Side-chain replacements in a minibinder against a Clostridiaceae stage 0 sporulation protein A homolog

Target sequence: MESLKFAIGDENKRNIGIIRNILVSRGHTISCEEDEGPSLMRKIRSLAPDFVIVSYNMPGMKGLEVARIAQQDKLAPVLLTADSTHDIFVGSMGNEYYPYIIKPISEVQLLSTIEFVYNSFIHLKTLEGEITELKSTLETRKLVERAKGILIDSYNMKEKDAFRYLQKRSMDECKPVIEIAKRIIEKSKNIK

Starting binder sequence: MNKEELETALREKVKELEIAVRSNPERAQLIQQQIRSILWAAQLQGLEKMIRYFEREVKRVLQ

Predicted structure:
């Protein structure tokens, strides 16, 4: 696992110290250490840590709320720590699942859970990026094919010539081919 | 992890949990934490049917 930047939130400074020592011993860095939920949330936004570890019982804002906001806004993966399963199940019964560990903090459990959570978050971010790129590619192909059809039908071009025309205009104008295609489509609405 | 990998992991952890609840409460607690992390990953992917199925399986095993 690569070196990561962590934000730590716990109402008890001893737990912050335990978590910090474990993470630093594995080559990670600590972006911030906070003992109140609102201050932790502000630091998550301003420092953009790679990972957040937060106690469920944070003053001012529960750790579950920090996790919910971080997930909704796609800021960072969050791992909750709690004194008991009662805390976690009362706050998350039904449809809300967030990763957690029970105090006292075990080094082996902390590190293995961080690895799973981080990799799952990165996997999601990668899939979202691939979907966005694929949608952009499909939109480009859709518009280029429509523009080619217009050039073939309205300007009596051969298919190879229509494609080459789009590429040449894209190069000549220093614009993406999709923009050239959009312009041809828009102009075709006026030709009839 | 894709949907099939998540499902496989959950099946394996539920089986491990079923064994652990009879003899090793500390290990059972650890397995429950692992299952929660996998359910969270499934939630990120919108796999609601899988989540509900394994939620019921965990409740059954913990009875």
């Amino acid at each position: 696992m690569e070196s990561l930047k962590f934000a730590i939130g716990d109402e008890n400074k001893r737990n912050i110290g335990i978590i910090r020592n474990i993470l630093v011993s594995r080559g990670h860095t600590i972006s911030c250490e906070e003992d109140e939920g609102p201050s932790l949330m502000r630091k998550i936004r301003s420092l953009a840590p790679d990972f957040v570890i937060v106690s469920y019982n944070m003053p001012g804002m529960k750790g579950l709320e920090v996790a919910r906001i971080a997930q909704q806004d796609k800021l960072a993966p969050v791992l909750l720590t709690a004194d008991s399963t009662h805390d976690i199940f009362v706050g998350s019964m039904g449809n809300e699942y967030y990763p957690y560990i029970i105090k006292p903090i075990s080094e082996v459990q902390l590190l293995s859970t961080i690895e799973f959570v981080y990799n799952s978050f990165i996997h999601l971010k990668t899939l979202e990026g691939e979907i966005t790129e694929l949608k952009s590619t499909l939109e480009t192909r859709k518009l280029v094919e429509r523009a080619k059809g217009i050039l073939i039908d309205s300007y009596n071009m051969k298919e190879k010539d229509a494609f080459r025309y789009l590429q040449k205009r894209s190069m000549d104008e220093c614009k993406p081919v999709i923009e050239i295609a959009k312009r041809i489509i828009e102009k075709s609405k006026n030709i009839k | 992890m894709n949907k099939e990998e998540l499902e496989t992991a959950l099946r394996e952890k539920v089986k491990e949990l079923e064994i652990a609840v009879r003899s090793n409460p500390e290990r059972a607690q650890l397995i429950q934490q692992q299952i929660r992390s996998i359910l969270w990953a499934a939630q990120l992917q919108g796999l609601e049917k899988m989540i509900r199925y394994f939620e019921r399986e965990v409740k059954r095993v913990l009875q």

The target is a stage 0 sporulation protein A homolog from Clostridiaceae, possibly one domain of it. Its site spans a loop bearing Tyr97, a strand from Tyr100 to Ile102, and a helical face from Gln109 to Leu124, with Gln71 alongside. The 63-residue binder meets this surface mainly through its second helix. All structures and binding outcomes here are computed predictions, not measurements. Replacements are always in the binder, and the running best begins as the starting design.

Leu44Tyr replaces a second-helix leucine that rests against target Gln71 and Leu124. The mutant is predicted to be a weaker binder than the running best. It has no reliable pose, so crowding by the larger ring is only a possible explanation.

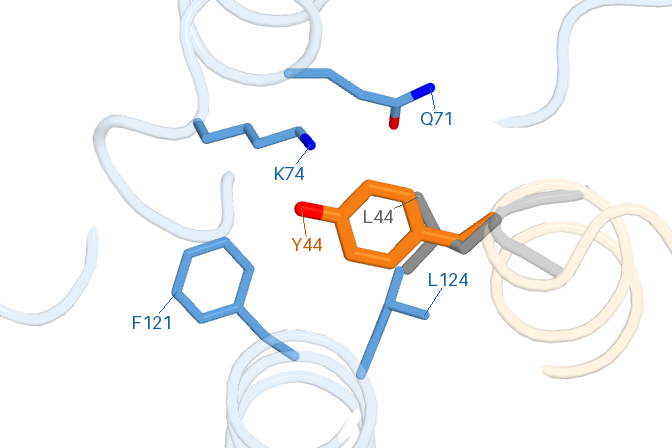
Leu44Tyr beside target Gln71, Phe121 and Leu124, with the old side chain gray, the new one orange and target residues blue. In every panel, a dashed line is a polar contact in that particular model; the description keeps to bonds found in a majority of the models.

Gln32Met+Trp40Leu alters two second-helix residues. Gln32 grazes target Tyr100, while Trp40 hydrogen-bonds to target Gln71 and lies among Tyr97, Tyr98, Pro99, Val117 and Ser120. The pair makes predicted binding much weaker. No dependable pose emerges, plausibly because leucine supplies neither the indole's broad surface nor its hydrogen-bond donor.

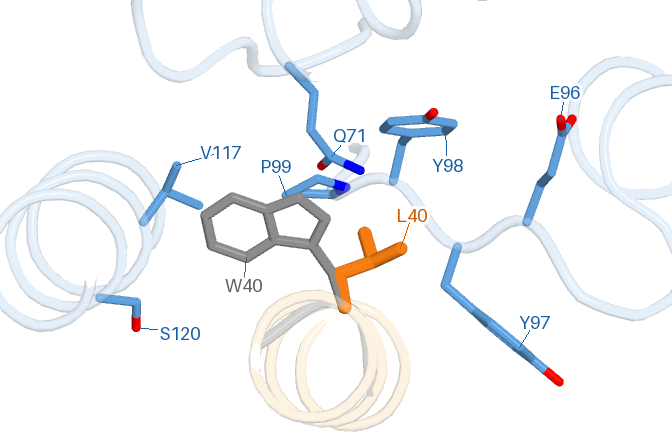
Trp40Leu, overlaid on the earlier pose, among target Gln71, Tyr97, Pro99 and Val117.

In Gln33Arg+Glu55Gln, the original second-helix Gln33 lies along target Tyr100 and Ile101 and hydrogen-bonds to Gln109 and the Ile102 backbone. Third-helix Glu55 hydrogen-bonds to target Tyr97. Against the running best, the prediction is far worse. The mutant cannot be placed with confidence, and disruption of either polar anchor could be responsible.

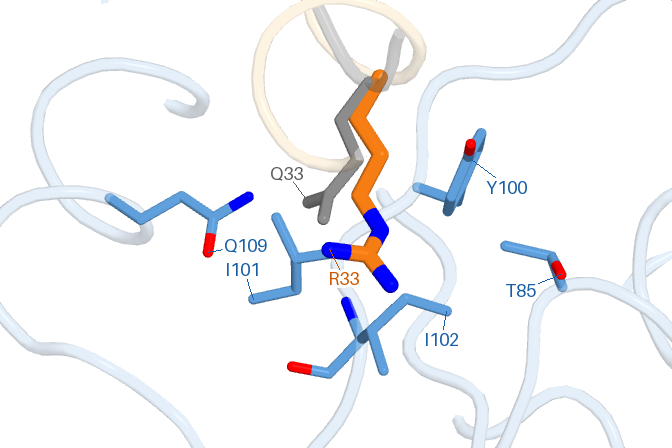
Gln33Arg, overlaid on the earlier pose, near target Tyr100, Ile102 and Gln109.

Gln33Glu+Gln43Arg changes the same strand-binding glutamine along with second-helix Gln43, which touches target Tyr97 and hydrogen-bonds to its backbone. The binder is expected to hold on more loosely than the running best does. Its placement is uncertain, but glutamate lacks the amide donor that may suit the target backbone.

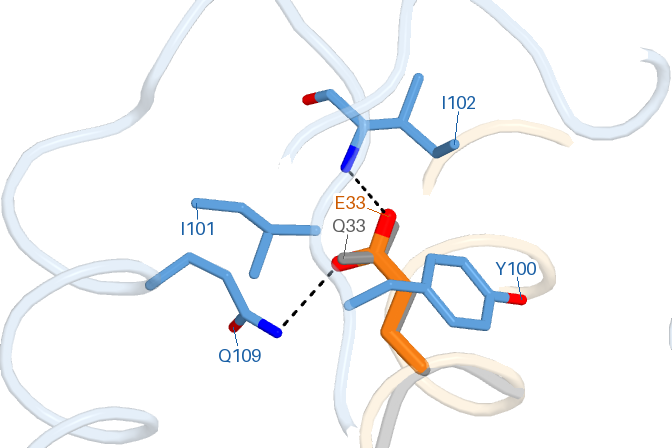
Gln33Glu near target Tyr100, Ile101, Ile102 and Gln109.

Met1His+Asn2Thr alters the N-terminal loop, where Met1 leans on target Phe116 and Asn2 brushes target His123. The mutant is predicted to bind more loosely. His1 still meets the phenylalanine, and Thr2 makes no steady contact. Flexible, nonpolar methionine may suit that ring better.

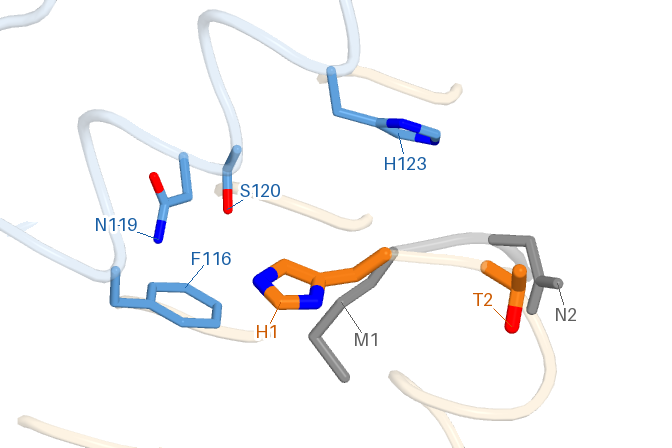
Met1His+Asn2Thr near target Phe116 and His123.

Arg36Gln replaces a second-helix arginine that hydrogen-bonds to target Ser92 and lies against Tyr97 and Tyr100. This mutant is the stronger predicted binder and becomes the running best. Gln36 keeps both tyrosine contacts, adds target Val90 and hydrogen-bonds to the target Tyr98 backbone, while binder Gln43 gains contact with target Glu96. The shorter, neutral amide probably fits the loop's backbone better.

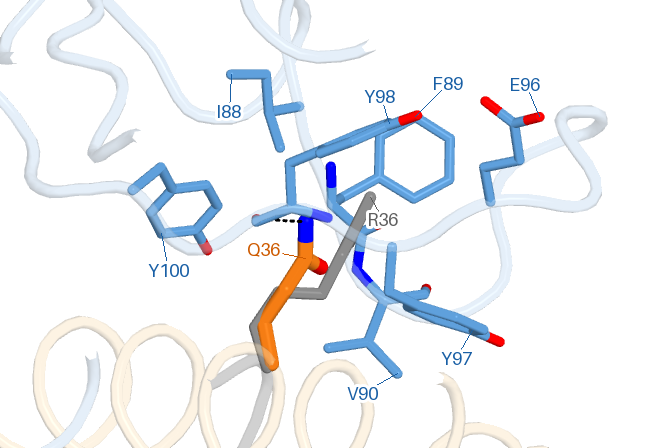
Arg36Gln among target Val90, Tyr97, Tyr98 and Tyr100.

Gln33Leu+Ala41Ile replaces the glutamine bonded to target Ile102 and Gln109, and a second-helix alanine facing target Phe116. The pair makes computed binding much weaker. Leu33 touches the strand without either hydrogen bond, and Ile41 contacts target Phe116 and Ser120. Binder Met1 loses its contact and Gln36 its backbone bond, suggesting that lost polarity or added bulk shifts the binder.

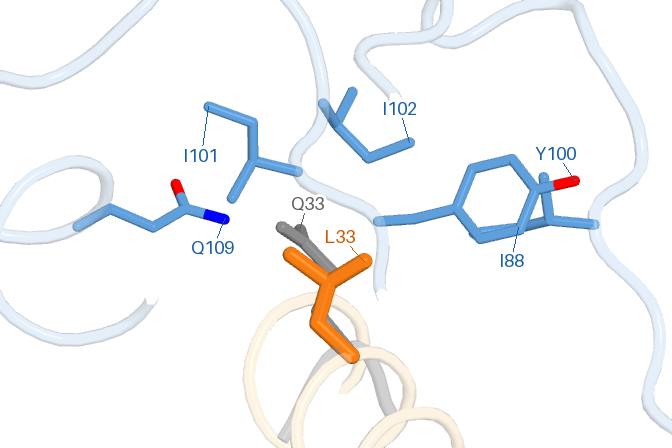
Gln33Leu near target Tyr100, Ile102 and Gln109.

Leu39Met+Gln43Val changes two second-helix residues that touch target Tyr97, with Gln43 also bonding to its backbone and meeting target Glu96. The mutant fares far worse in prediction than the running best. No trustworthy pose results. Valine cannot make the side-chain hydrogen bond and is less suited to helices, though Met39 may also contribute.

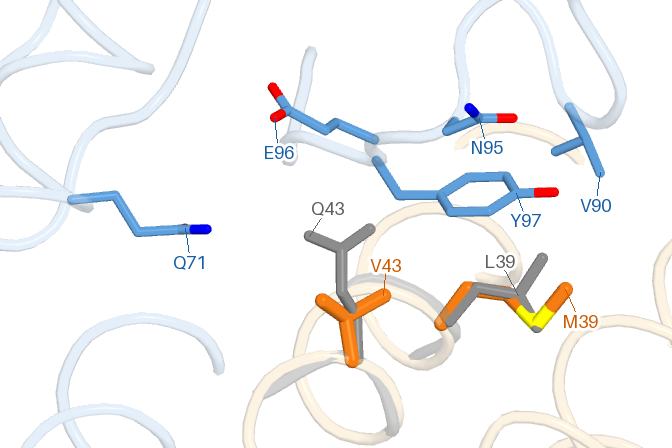
Leu39Met+Gln43Val, overlaid on the earlier pose, near target Glu96 and Tyr97.

Met1Ser+Ala41Met replaces two residues resting on target Phe116. The modelled hold is looser than that of the running best. Ser1 has no lasting contact, Met41 meets target Ser120 and Leu124 instead, and binder Gln45 also reaches that leucine. Binder Gln33 loses target Ile102, and Trp40 loses target Ser120, so the new contacts seem to come at the expense of established ones.

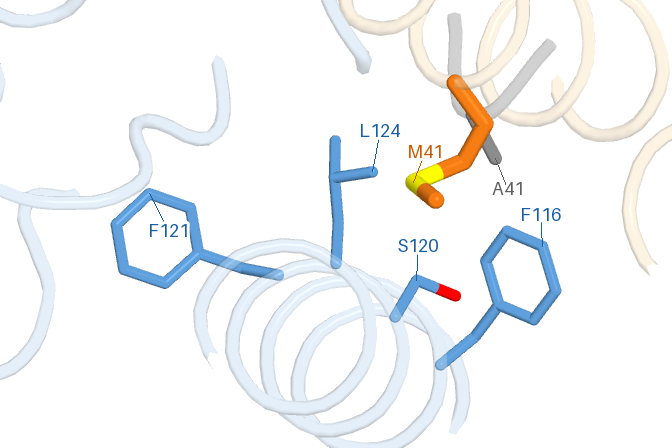
Ala41Met near target Phe116, Ser120 and Leu124.

Ile35Leu changes a second-helix residue with no steady target contact. The mutant is expected to bind about as before and is not carried forward. Leu35 also stays off the target, which probably explains the tolerance.

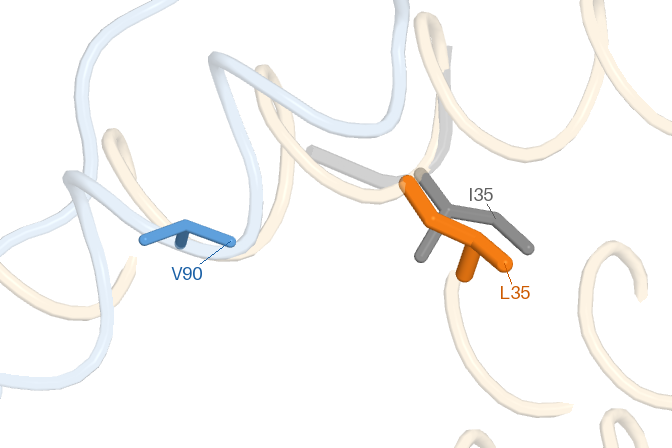
Ile35Leu with target Val90.

Leu44Met+Ile51Val alters the leucine against target Gln71 and Leu124, and a third-helix isoleucine against target Tyr97. The mutant is predicted to be the stronger binder, and both replacements are kept. Each new residue retains the same partners, although binder Gln43 loses its packing against target Tyr97 in this model. The contacts do not explain the gain or show which replacement supplies it.

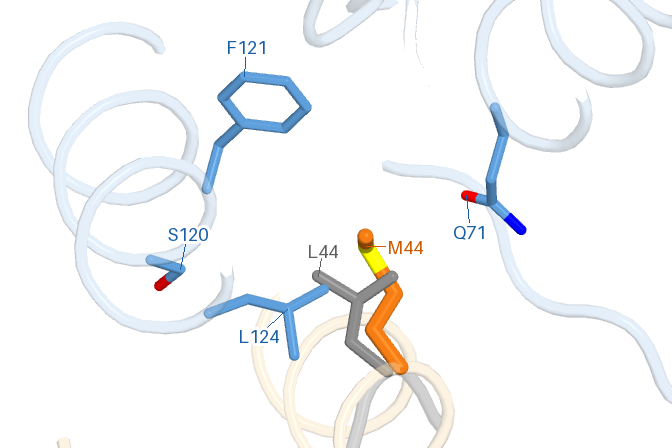
Leu44Met near target Gln71, Phe121 and Leu124.

Leu30Trp+Gln45Lys changes opposite ends of the second helix, where Leu30 meets target Gln109 and Gln45 skims target His123 and Leu124. The pair strengthens predicted binding and joins the running best. Trp30 stays against target Gln109, and Lys45 hydrogen-bonds to target His123. The broader ring, the new bond or both may help.

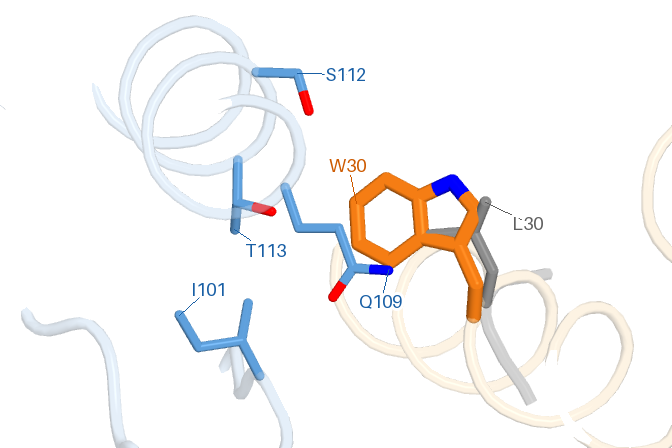
Leu30Trp near target Gln109, Ser112 and Thr113.

Trp40Phe+Ala41Met replaces the tryptophan bonded to target Gln71 and lodged between the target's loop and helix, together with the alanine on target Phe116. The computed result is far worse than the running best. Phe40 touches only the loop, and Met41 moves to target Ser120. Binder Ile38 loses target Phe116, and Lys45 loses its bond. The smaller ring probably fails to bridge the site, and bulk at position 41 may compound this.

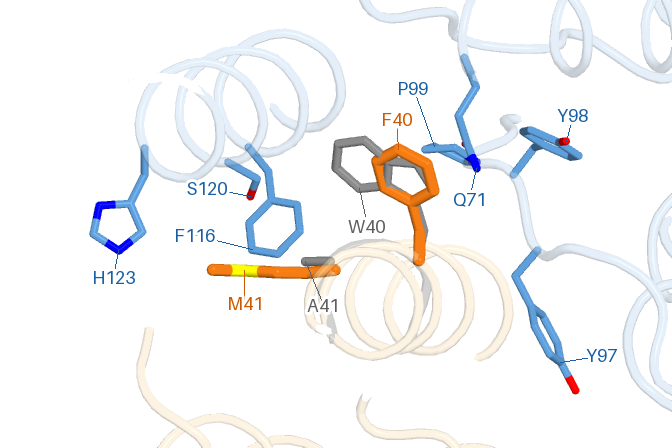
Trp40Phe+Ala41Met among target Gln71, Tyr97, Phe116 and Ser120.

Ser37Met+Arg52Gln changes a second-helix serine against target Phe116 and a third-helix arginine that just reaches target Asn95. The binder is predicted to hold on more loosely than the running best. Met37 adds target Pro99 and Thr113, but Gln52 has no steady partner and the Lys45 bond disappears. The longer side chain at position 37 may nudge the helix out of place.

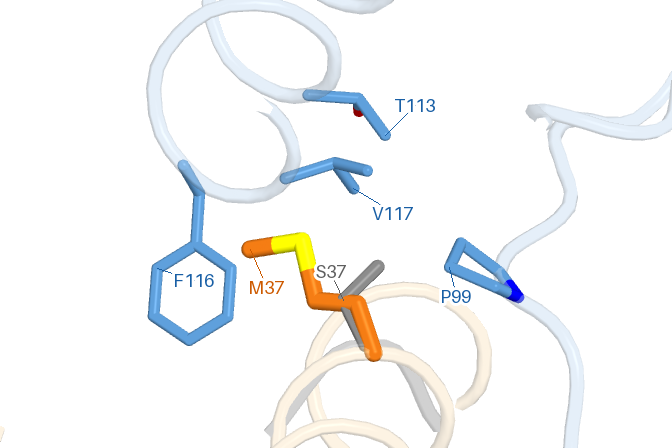
Ser37Met among target Pro99, Thr113 and Phe116.

Glu55Ile replaces the third-helix glutamate that both touches and hydrogen-bonds to target Tyr97. The mutant is expected to bind far more loosely. Its pose is unresolved, but isoleucine cannot accept that bond, which suggests the polar contact matters.

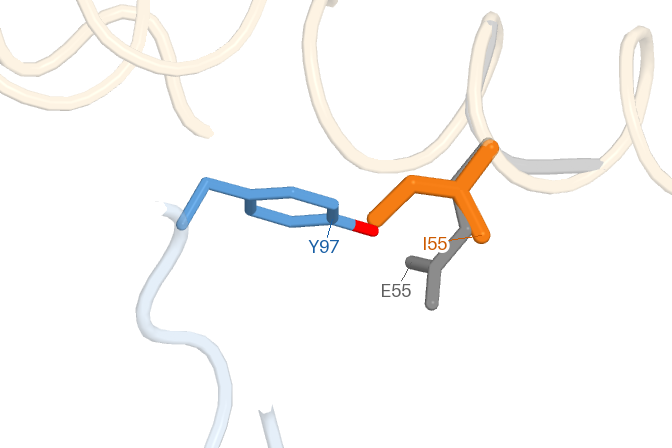
Glu55Ile, overlaid on the earlier pose, beside target Tyr97.

Trp30Asn removes the ring lying against target Gln109. This mutant is the weaker predicted binder. Asn30 scarcely reaches that glutamine, although binder Gln33 gains a hydrogen bond to it. A large packing surface at position 30 appears useful, but this comparison does not separate tryptophan from the original leucine.

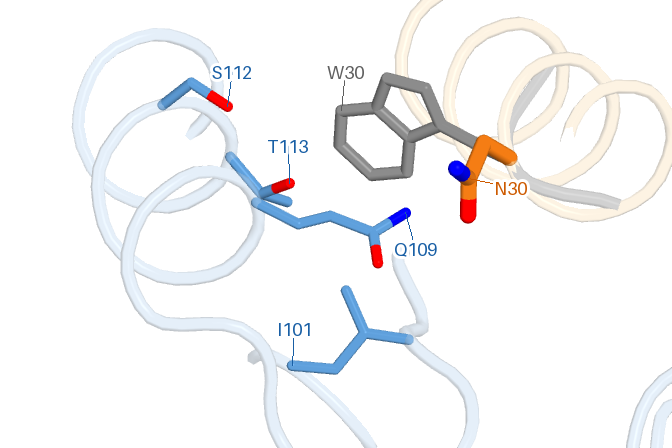
Trp30Asn near target Gln109, Ser112 and Thr113.

Ser37Pro+Ala41Leu replaces two small residues facing target Phe116. Together they make modelled binding much weaker. Pro37 adds target Pro99, Leu41 adds target Ser120 and Leu124, and binder Gln33 and Lys45 also gain contacts. However, Gln36 loses target Tyr97 and the Tyr98 bond, and Ile38 loses target Phe116. Proline may distort the helix while leucine crowds its face.

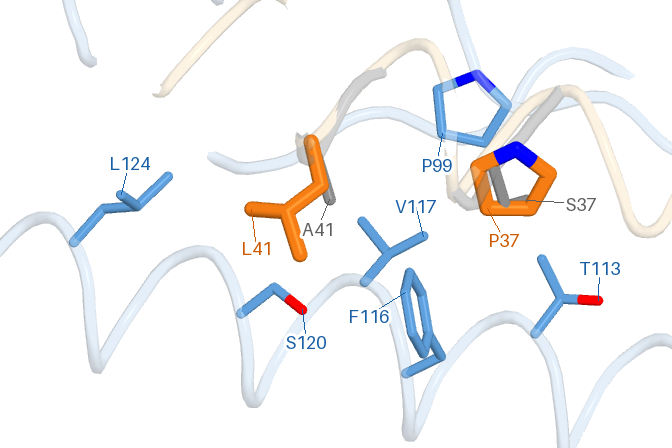
Ser37Pro+Ala41Leu near target Pro99, Phe116, Ser120 and Leu124.

The best design overall carries Leu30Trp+Arg36Gln+Leu44Met+Gln45Lys+Ile51Val. It is predicted to bind far better than the starting design, with a confidently modelled interface.

Final binder sequence: MNKEELETALREKVKELEIAVRSNPERAQWIQQQIQSILWAAQMKGLEKMVRYFEREVKRVLQ

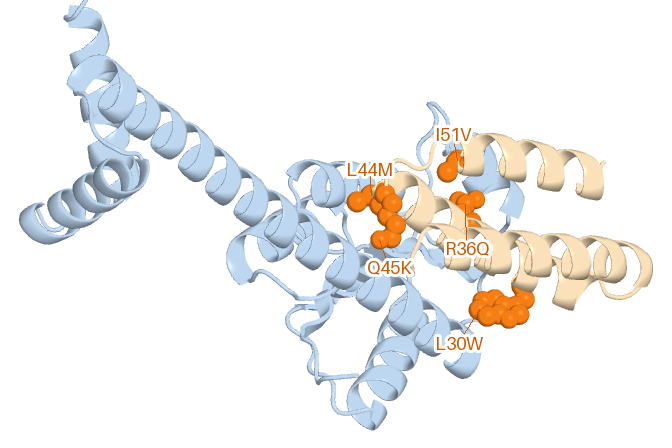
The final complex, with the target pale blue, the binder pale orange and side chains that differ from the start as orange spheres.

The predictions favor a helix centered on Trp40, whose ring bridges the target's loop and helical face and hydrogen-bonds to target Gln71. Glutamines at binder positions 33, 36 and 43 bond to the target backbone at Ile102, Tyr98 and Tyr97, respectively. Target Tyr97 is further served by nonpolar residues at binder positions 39 and 51 and by the carboxylate of Glu55. Against target Phe116, the favored arrangement is small residues at binder positions 37 and 41, flanked by nonpolar Met1 and Ile38. Toward the edges, the predictions favor a large side chain at position 30, with Met44 and Lys45 supported only as members of pairs.

They disfavor tyrosine at position 44, asparagine at 30 and isoleucine at 55. On the evidence of paired replacements, they also disfavor shrinking Trp40, replacing Gln33 or Gln43, and putting proline at 37 or bulk at 37 or 41, even where the new side chain touches more of the target.